# A nanobody at the surface of a cupin domain

The target is a cupin type-2 domain-containing protein from Actinomycetota, possibly just one domain of it. The site combines strands, loops and the edge of a helix.

Target sequence: MQVLSSAGRFAPPDPGEGRRYTEELRVPDLSVGTYCIPVGGEDTQSPHTEDEVYVVAAGRARLTAESGTVDVGPGSVVFVPAGEEHRFTDITEDLTVLVFFGPAEYTRRDA

Starting nanobody: EVQLVESGGGLVQPGGSLRLSCAASRFNLEFYNMYWVRQAPGKGLEWVSEISPSGGTTKYPDSVKGRFTISRDNAKNTLYLQMNSLRPEDTAVYYCAAPKSGHGRPTLSDLYYRGQGTLVTVSS

Structure prediction before any mutation:
């Protein structure tokens, strides 16, 4: 059993960056990270080659995707299938998101 | 299928200017941090410019800073590179590029999506 004590906690981006991603867990079948985007920041991620689940721990924004746009806030749970284009937009409160990949992020990158 | 098509290359004298375009299809630029990279004859890929999805943040290496300007028009699904004060060492094939996946800053090997490139020759 492993407690991920830093997961789901806001950490500001480095100077000159608009967001921060920190991976807290990596095993073959799963990776977990924390994605932080402050108000005034920008989501510069690329679409993912693995299926993912977002769990919003804090903040408010929209999640814009090809399939549509939804408002997100604390307790929102969003599934994004592998390859779907998306990014967080309209961040109105500093955003903290738990990110779960199955399998671990980058496992299918070269497929 | 995803296509990125670069254009606007050609032969230009030192000190001249060119504007490169990258037209995308089946690839929605508005979701991507976009890049220009180049490959000079007999050399590896070199990062040239980067622009955030909104266009609000741009970055350049010292070798081109002040001479090159990246821009995008998300409504036209098009990326641009304005190149001014061109030098012979800018001679290369130029590619627009994007990574296939990742939350971090990509390495050059992470730039999976690329077009066929457009040749820029700077010569007297």
């Amino acid at each position: 059993m492993q407690v991920l004590s830093s997961a789901g906690r806001f950490a500001p981006p480095d100077p000159g960056e608009g967001r921060r991603y920190t991976e807290e867990l990596r095993v073959p079948d799963l990776s977990v990270g924390t994605y932080c985007i402050p108000v005034g920041g920008e989501d510069t991620q690329s679409p993912h080659t693995e299926d993912e689940v977002y769990v919003v721990a804090a903040g408010r924004a929209r999640l814009t995707a090809e399939s549509g746009t939804v408002d997100v806030g604390p307790g929102s749970v969003v599934f994004v299938p592998a390859g779907e284009e998306h990014r967080f937009t309209d961040i109105t409160e500093d955003l903290t998101v738990l990110v779960f990949f199955g399998p671990a992020e980058y496992t299918r990158r070269d497929a | 299928e995803v296509q990125l098509v670069e254009s606007g290359g050609g032969l230009v004298q030192p000190g001249g200017s060119l504007r490169l375009s990258c037209a995308a299809s089946r690839f929605n630029l508005e979701f991507y941090n976009m890049y220009w990279v180049r490959q000079a004859p007999g050399k590896g890929l070199e990062w040239v410019s980067e622009i955030s999805p909104s266009g609000g943040t741009t970055k350049y290496p010292d070798s081109v800073k002040g001479r090159f300007t990246i821009s995008r028009d998300n409504a036209k699904n098009t990326l641009y590179l304005q190149m001014n004060s061109l030098r012979p060492e800018d001679t290369a094939v130029y590619y627009c590029a994007a990574p296939k996946s990742g939350h971090g800053r990509p390495t050059l090997s992470d730039l999976y999506y690329r077009g066929q490139g457009t040749l820029v020759t700077v010569s007297s």

All structures and binding outcomes here are computational estimates, and none has been measured. Numbering runs sequentially along each chain rather than by an antibody scheme, and residues belong to the binder unless marked as the target's. Each design is built from and compared with the reference, the best design so far. Its swaps carry forward only if it becomes the new reference.

## Contacts across the three binding loops

Problem: In CDR3, Pro99 rests against target Ser46, and Gly102 shares a backbone hydrogen bond with it. If Pro99→Ile and Gly102→Asp were made, would binding suffer?

Solution: Yes, predicted binding suffers. No reliable pose emerges. The loop may depend on proline's rigidity, glycine's freedom or both.

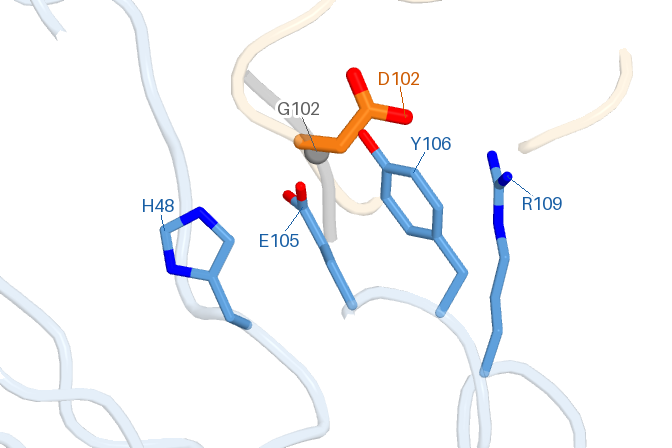
Gly102→Asp near target His48, Glu105 and Tyr106, with the old side chain gray, the new one orange and target residues blue. The close-ups each come from a single predicted structure, whose polar contacts are dashed; the discussion ignores those that don't recur across predictions.

Problem: Phe31 in CDR1 lies against target Thr64, Ala65, Glu85, His86 and Arg87. Is binding diminished in the Phe31→Lys design?

Solution: Yes, it is predicted to be greatly diminished. The new contacts are uncertain, but a flexible, charged chain probably cannot replace the ring's broad packing.

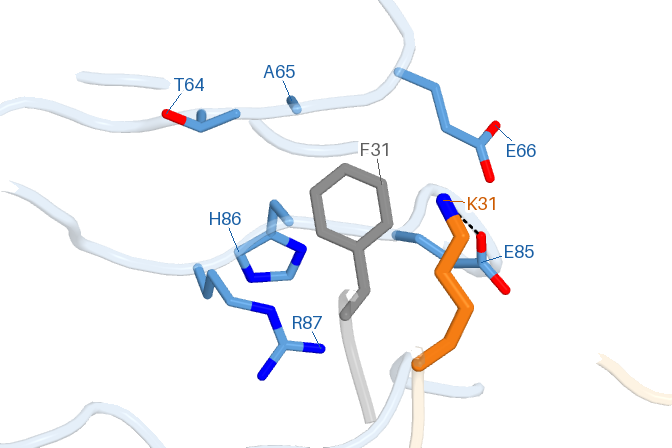
Phe31→Lys beside target Thr64, Glu85 and Arg87.

Problem: Ser54 in CDR2 hydrogen-bonds to target Glu42, and Arg105 in CDR3 forms a salt bridge with target Glu17. Could Ser54→Gly and Arg105→Ser cost the binder some grip?

Solution: Yes, the modelled grip loosens. The pose is unresolved, though losing either the hydroxyl or the positive charge beside these acidic partners could explain it.

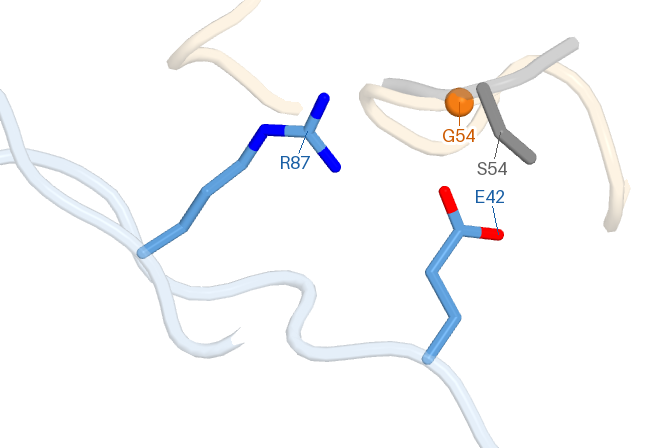
Ser54→Gly beside target Glu42 and Arg87.

Problem: In CDR3, Gly104 grazes target Arg19 and Tyr106, while Asp110 pairs with the charge of target Arg109. Would Gly104→Pro and Asp110→Thr disrupt binding?

Solution: Yes, disruption is expected. No dependable structure shows why, but proline may strain the loop, and threonine cannot form the salt bridge.

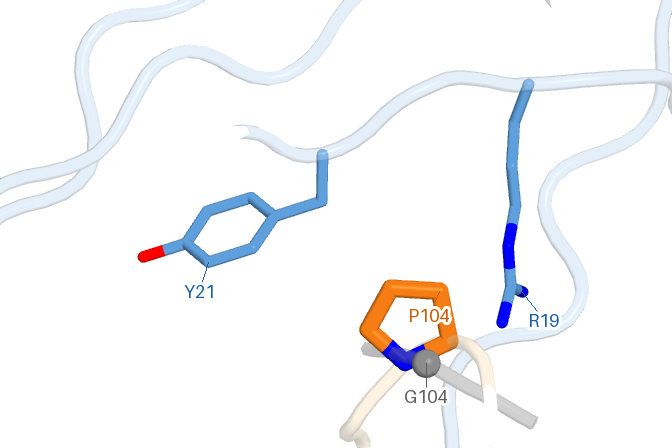
Gly104→Pro near target Arg19 and Tyr21.

Problem: Asn28 in CDR1 hydrogen-bonds to target Glu85. His103 in CDR3 sits in a pocket of target Tyr21, Tyr35, Gln45, His48 and Phe101, hydrogen-bonding to target Arg19, Gln45, His48 and Glu105. Label Asn28→Glu with His103→Asn as gain, loss or neutral.

Solution: A large predicted loss. The binder cannot be placed with confidence. Glu28 may repel target Glu85, and asparagine may underfill the pocket.

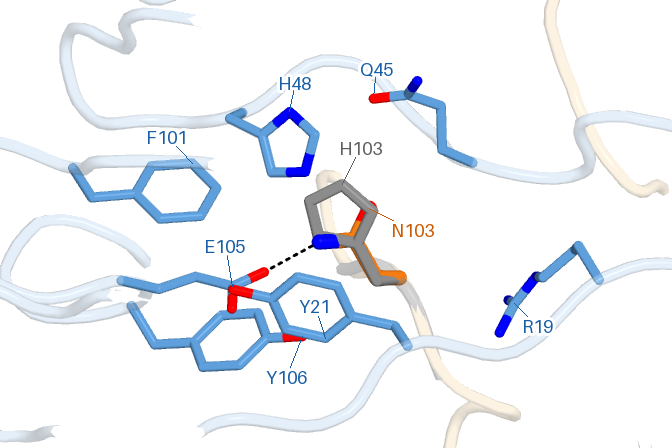
His103→Asn among target Tyr21, Gln45, His48 and Phe101.

## The CDR2 proline

Problem: Pro53 nestles against target Glu42, Thr44 and Arg87. Evaluate Pro53→His against the reference.

Solution: It probably underperforms by a wide margin. Its contacts are undetermined, but this spot seems to suit proline's compact, rigid ring.

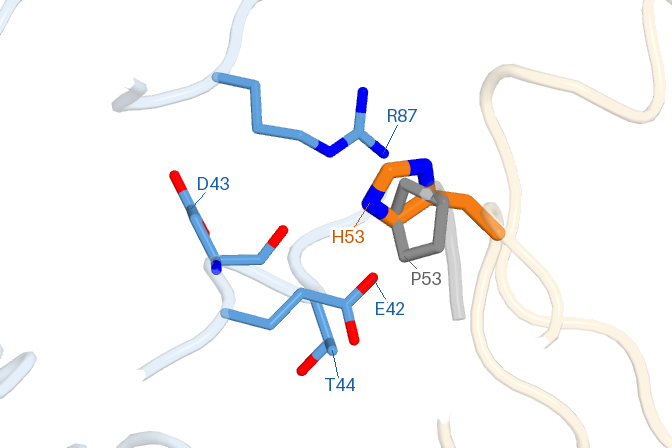
Pro53→His beside target Glu42, Thr44 and Arg87.

Problem: Pro53 meets that same patch, and Pro99 touches target Ser46. If Pro53→Gly and Pro99→Ser were made, would binding suffer?

Solution: Yes, computed binding suffers. With no trustworthy pose, one can only infer that removing the rings sacrifices packing and loosens the loops.

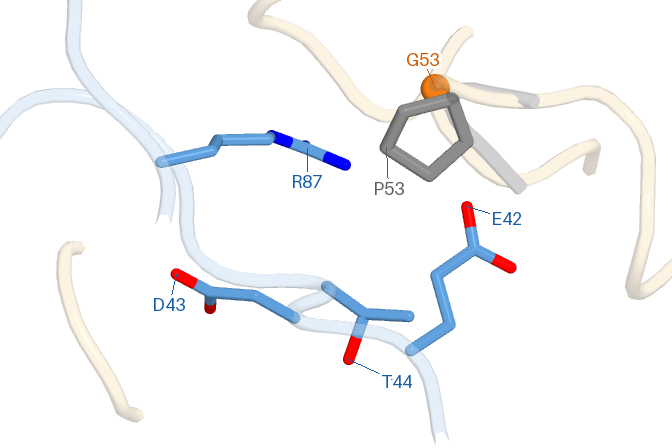
Pro53→Gly near target Glu42, Thr44 and Arg87.

Problem: Asn33 in CDR1 and Pro53 both touch target Thr44. Is binding diminished by Asn33→Tyr with Pro53→Lys?

Solution: Yes, the prediction is for weaker binding. The geometry is unclear, but lysine may fit poorly in proline's place.

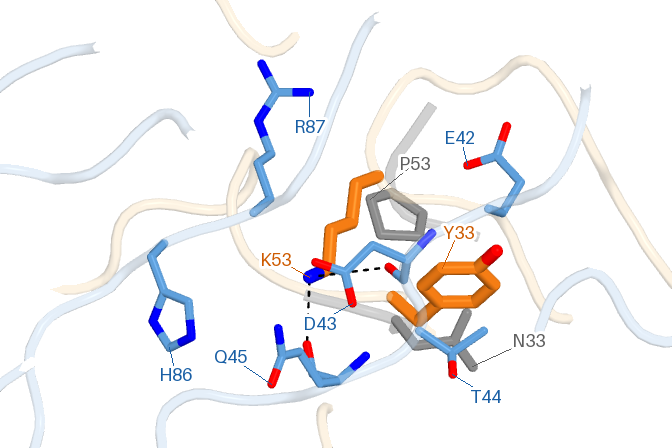
Pro53→Lys and Asn33→Tyr near target Glu42, Thr44 and Arg87.

## Ring side chains and their neighbours

Problem: Lys100 in CDR3 leans on target Thr49, and His103 occupies the aromatic pocket. Could Lys100→Glu and His103→Asp cost the binder some grip?

Solution: Yes, the predicted grip loosens sharply. No convincing complex results. Burying aspartate near target Glu105 is probably costly, and the charge reversal at position 100 may contribute.

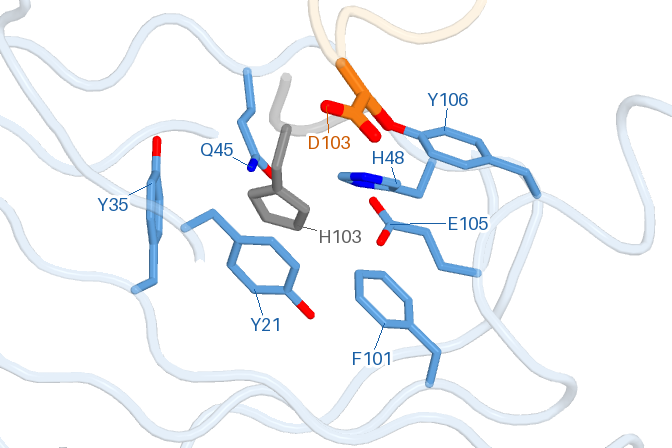
His103→Asp among target Tyr21, Tyr35, Phe101 and Glu105.

Problem: Phe31 covers the patch that includes target Thr64 and Arg87. Would Phe31→Arg disrupt binding?

Solution: Yes, severe disruption is predicted. Arginine's placement is uncertain, but together with the lysine result, this suggests the patch prefers a neutral ring to a positive chain.

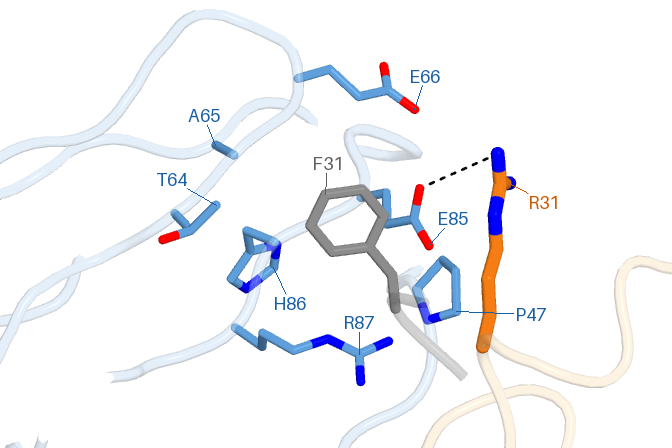
Phe31→Arg beside target Thr64, Glu85 and Arg87.

Problem: Tyr32 in CDR1 touches target Pro47 and hydrogen-bonds to target Glu85, while Gly102 bonds to the backbone of target Ser46. Label Tyr32→Met with Gly102→Asn as gain, loss or neutral.

Solution: A large computed loss. The pose is unreliable. Methionine lacks tyrosine's hydroxyl, and a side chain at position 102 may crowd the loop, so either swap could be responsible.

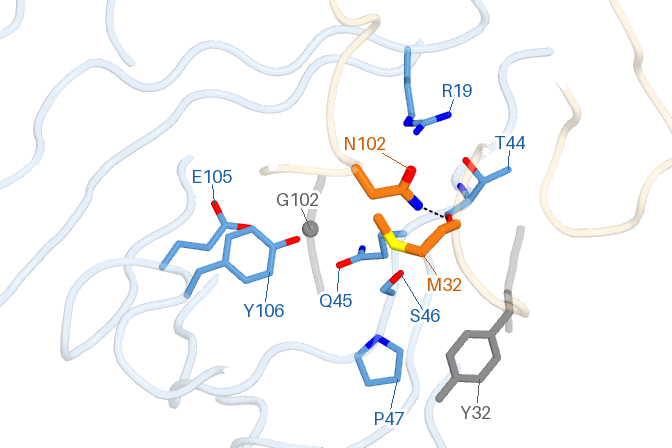
Gly102→Asn and Tyr32→Met near target Ser46, Pro47 and Tyr106.

Problem: Pro53 contacts target Glu42, Thr44 and Arg87. Evaluate Pro53→Lys alone against the reference.

Solution: It probably falls far short. No clear pose is available, but the missing ring is again a likely cause. The drop is milder when Asn33→Tyr is included, hinting that tyrosine partly compensates.

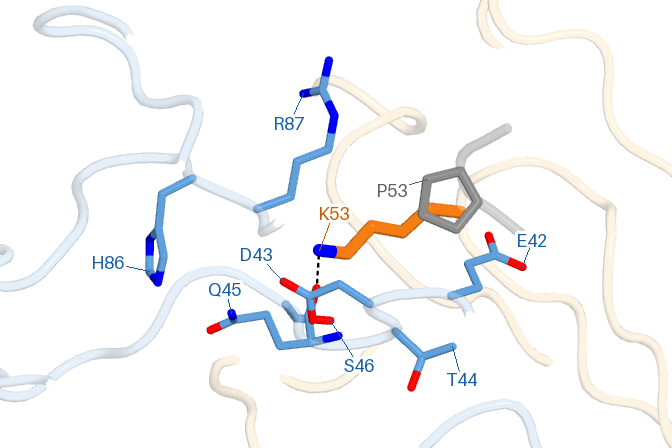
Pro53→Lys beside target Glu42, Thr44 and Arg87.

## The CDR3 tip and surrounding contacts

Problem: Ser101 in CDR3 rests on target His48. If Ser101→Ile were made, would binding suffer?

Solution: No, predicted binding improves, and this design becomes the reference. Ile101 packs against target Tyr106 and makes backbone hydrogen bonds to target Ser46 and Tyr106. Tyr32 and Gly102 gain contacts with target Ser46, His103 trades a side-chain bond to target Glu105 for one to target Glu52, and Lys100 leaves target Thr49. The benefit may come from reseating the loop as well as from added packing.

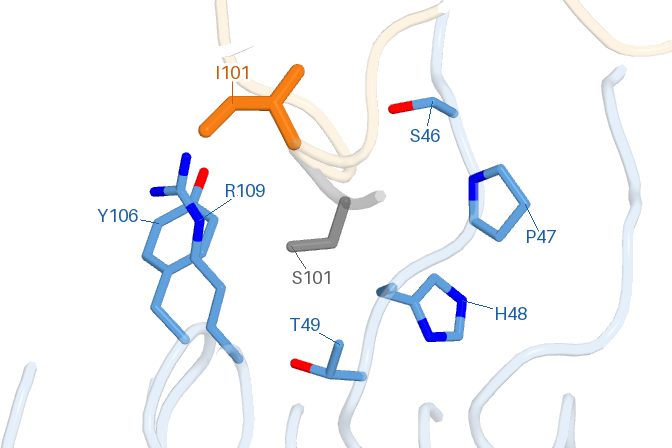
Ser101→Ile near target Ser46, His48 and Tyr106.

Problem: Ile101 touches target Tyr106, while His103 now hydrogen-bonds through its side chain to target Gln45, Glu52 and Tyr54. Is binding diminished by Ile101→Gly with His103→Met?

Solution: No, it is enhanced in the model, making this the reference. Gly101 bonds backbone to backbone with target Pro47. Met103 keeps backbone bonds to target Arg19 and Glu105 and lies against target Tyr21, Tyr35, Gln45, Val99 and Phe101. Lys100 regains target Thr49 and, with Tyr112, meets target Arg109, while the recently added contacts with target Ser46 disappear. Flexible, nonpolar methionine plausibly suits the pocket, though neither swap can be credited alone.

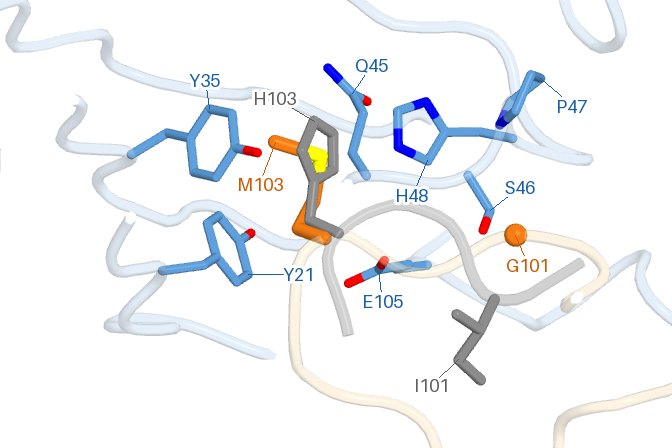
His103→Met and Ile101→Gly near target Tyr21, Tyr35, Gln45 and Pro47.

Problem: Phe27 in CDR1 only brushes target Glu85, and Tyr112 in CDR3 lies on target Arg109 and Asp110. Could Phe27→Asn and Tyr112→Gln cost the binder some grip?

Solution: No, the predicted grip tightens, and both swaps enter the reference. Asn27 still hardly reaches target Glu85, and Gln112 retains only target Arg109. These contacts do not explain the gain.

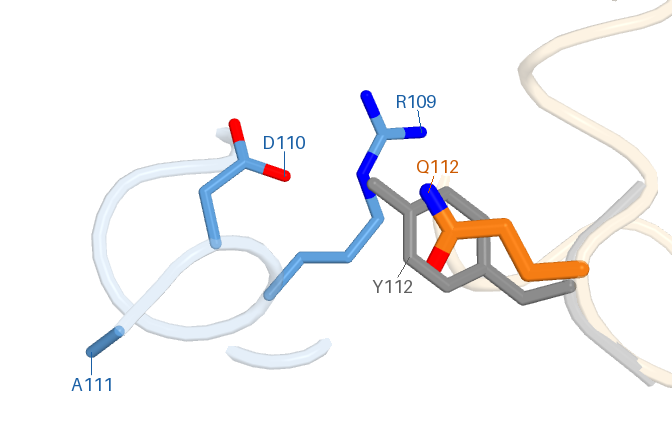
Tyr112→Gln beside target Arg109 and Asp110.

Problem: Asn28 has a backbone hydrogen bond to target Glu85, and Met103 fills the aromatic pocket. Would Asn28→His and Met103→Phe disrupt binding?

Solution: Yes, modelled binding weakens. His28 adds contacts with target Glu66 and Glu85, and Gln112 bonds to target Asp110. Phe103 touches more of the pocket but loses the backbone bond to target Glu105, while Lys100 loses its own to target Arg109. The bulkier ring may displace the loop, though His28 could also matter.

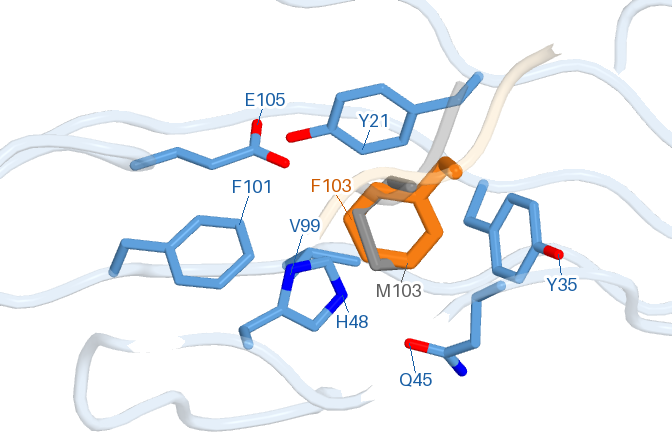
Met103→Phe among target Tyr21, Tyr35, Val99 and Phe101.

Problem: Pro53 sits against target Glu42, Thr44 and Arg87, and Lys100 against target Thr49 and Arg109. Label Pro53→Asn with Lys100→Asp as gain, loss or neutral.

Solution: A large loss is expected. Asn53 gains a backbone bond to target Glu42 but packs only against target Arg87. Asp100 keeps target Arg109, loses target Thr49 and approaches the like charge of target Asp110. Reduced packing and repulsion may both contribute.

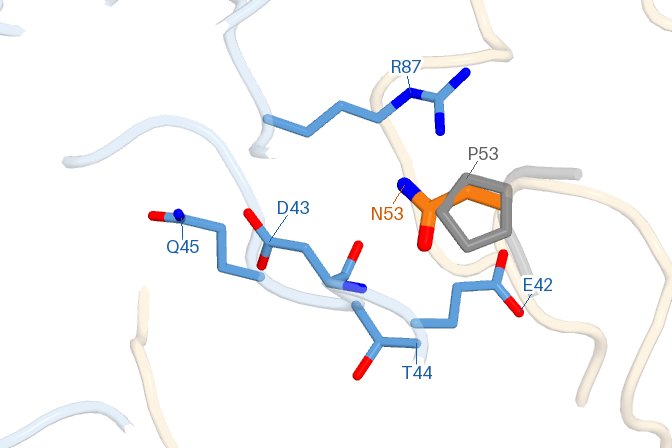
Pro53→Asn beside target Glu42, Thr44 and Arg87.

## The whole interface

The best design carries Phe27→Asn, Ser101→Gly, His103→Met and Tyr112→Gln. It is predicted to bind far better than the start, with a confidently modelled interface.

Final sequence: EVQLVESGGGLVQPGGSLRLSCAASRNNLEFYNMYWVRQAPGKGLEWVSEISPSGGTTKYPDSVKGRFTISRDNAKNTLYLQMNSLRPEDTAVYYCAAPKGGMGRPTLSDLQYRGQGTLVTVSS

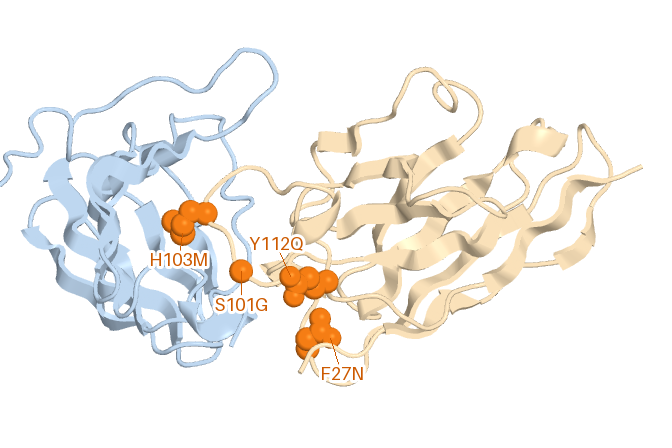
The final complex, with the target pale blue, the binder pale orange and side chains that differ from the start as orange spheres.

The predictions most clearly favor an aromatic ring at position 31 and a compact proline at 53. Paired swaps suggest a flexible, nonpolar methionine at 103, preceded by glycines that bond to the backbone of target Ser46 and Pro47. With similar caution, they favor keeping Pro99 and Lys100 for packing, Tyr32 and Ser54 for hydrogen bonds, and Arg105 and Asp110 for salt bridges. Polar amides do well together at 27 and 112.

The predictions argue against positive chains at 31 and against replacing Pro53. More tentatively, they disfavor a side chain at 102, acids at 28 or 100, and either short polar residues or phenylalanine at 103.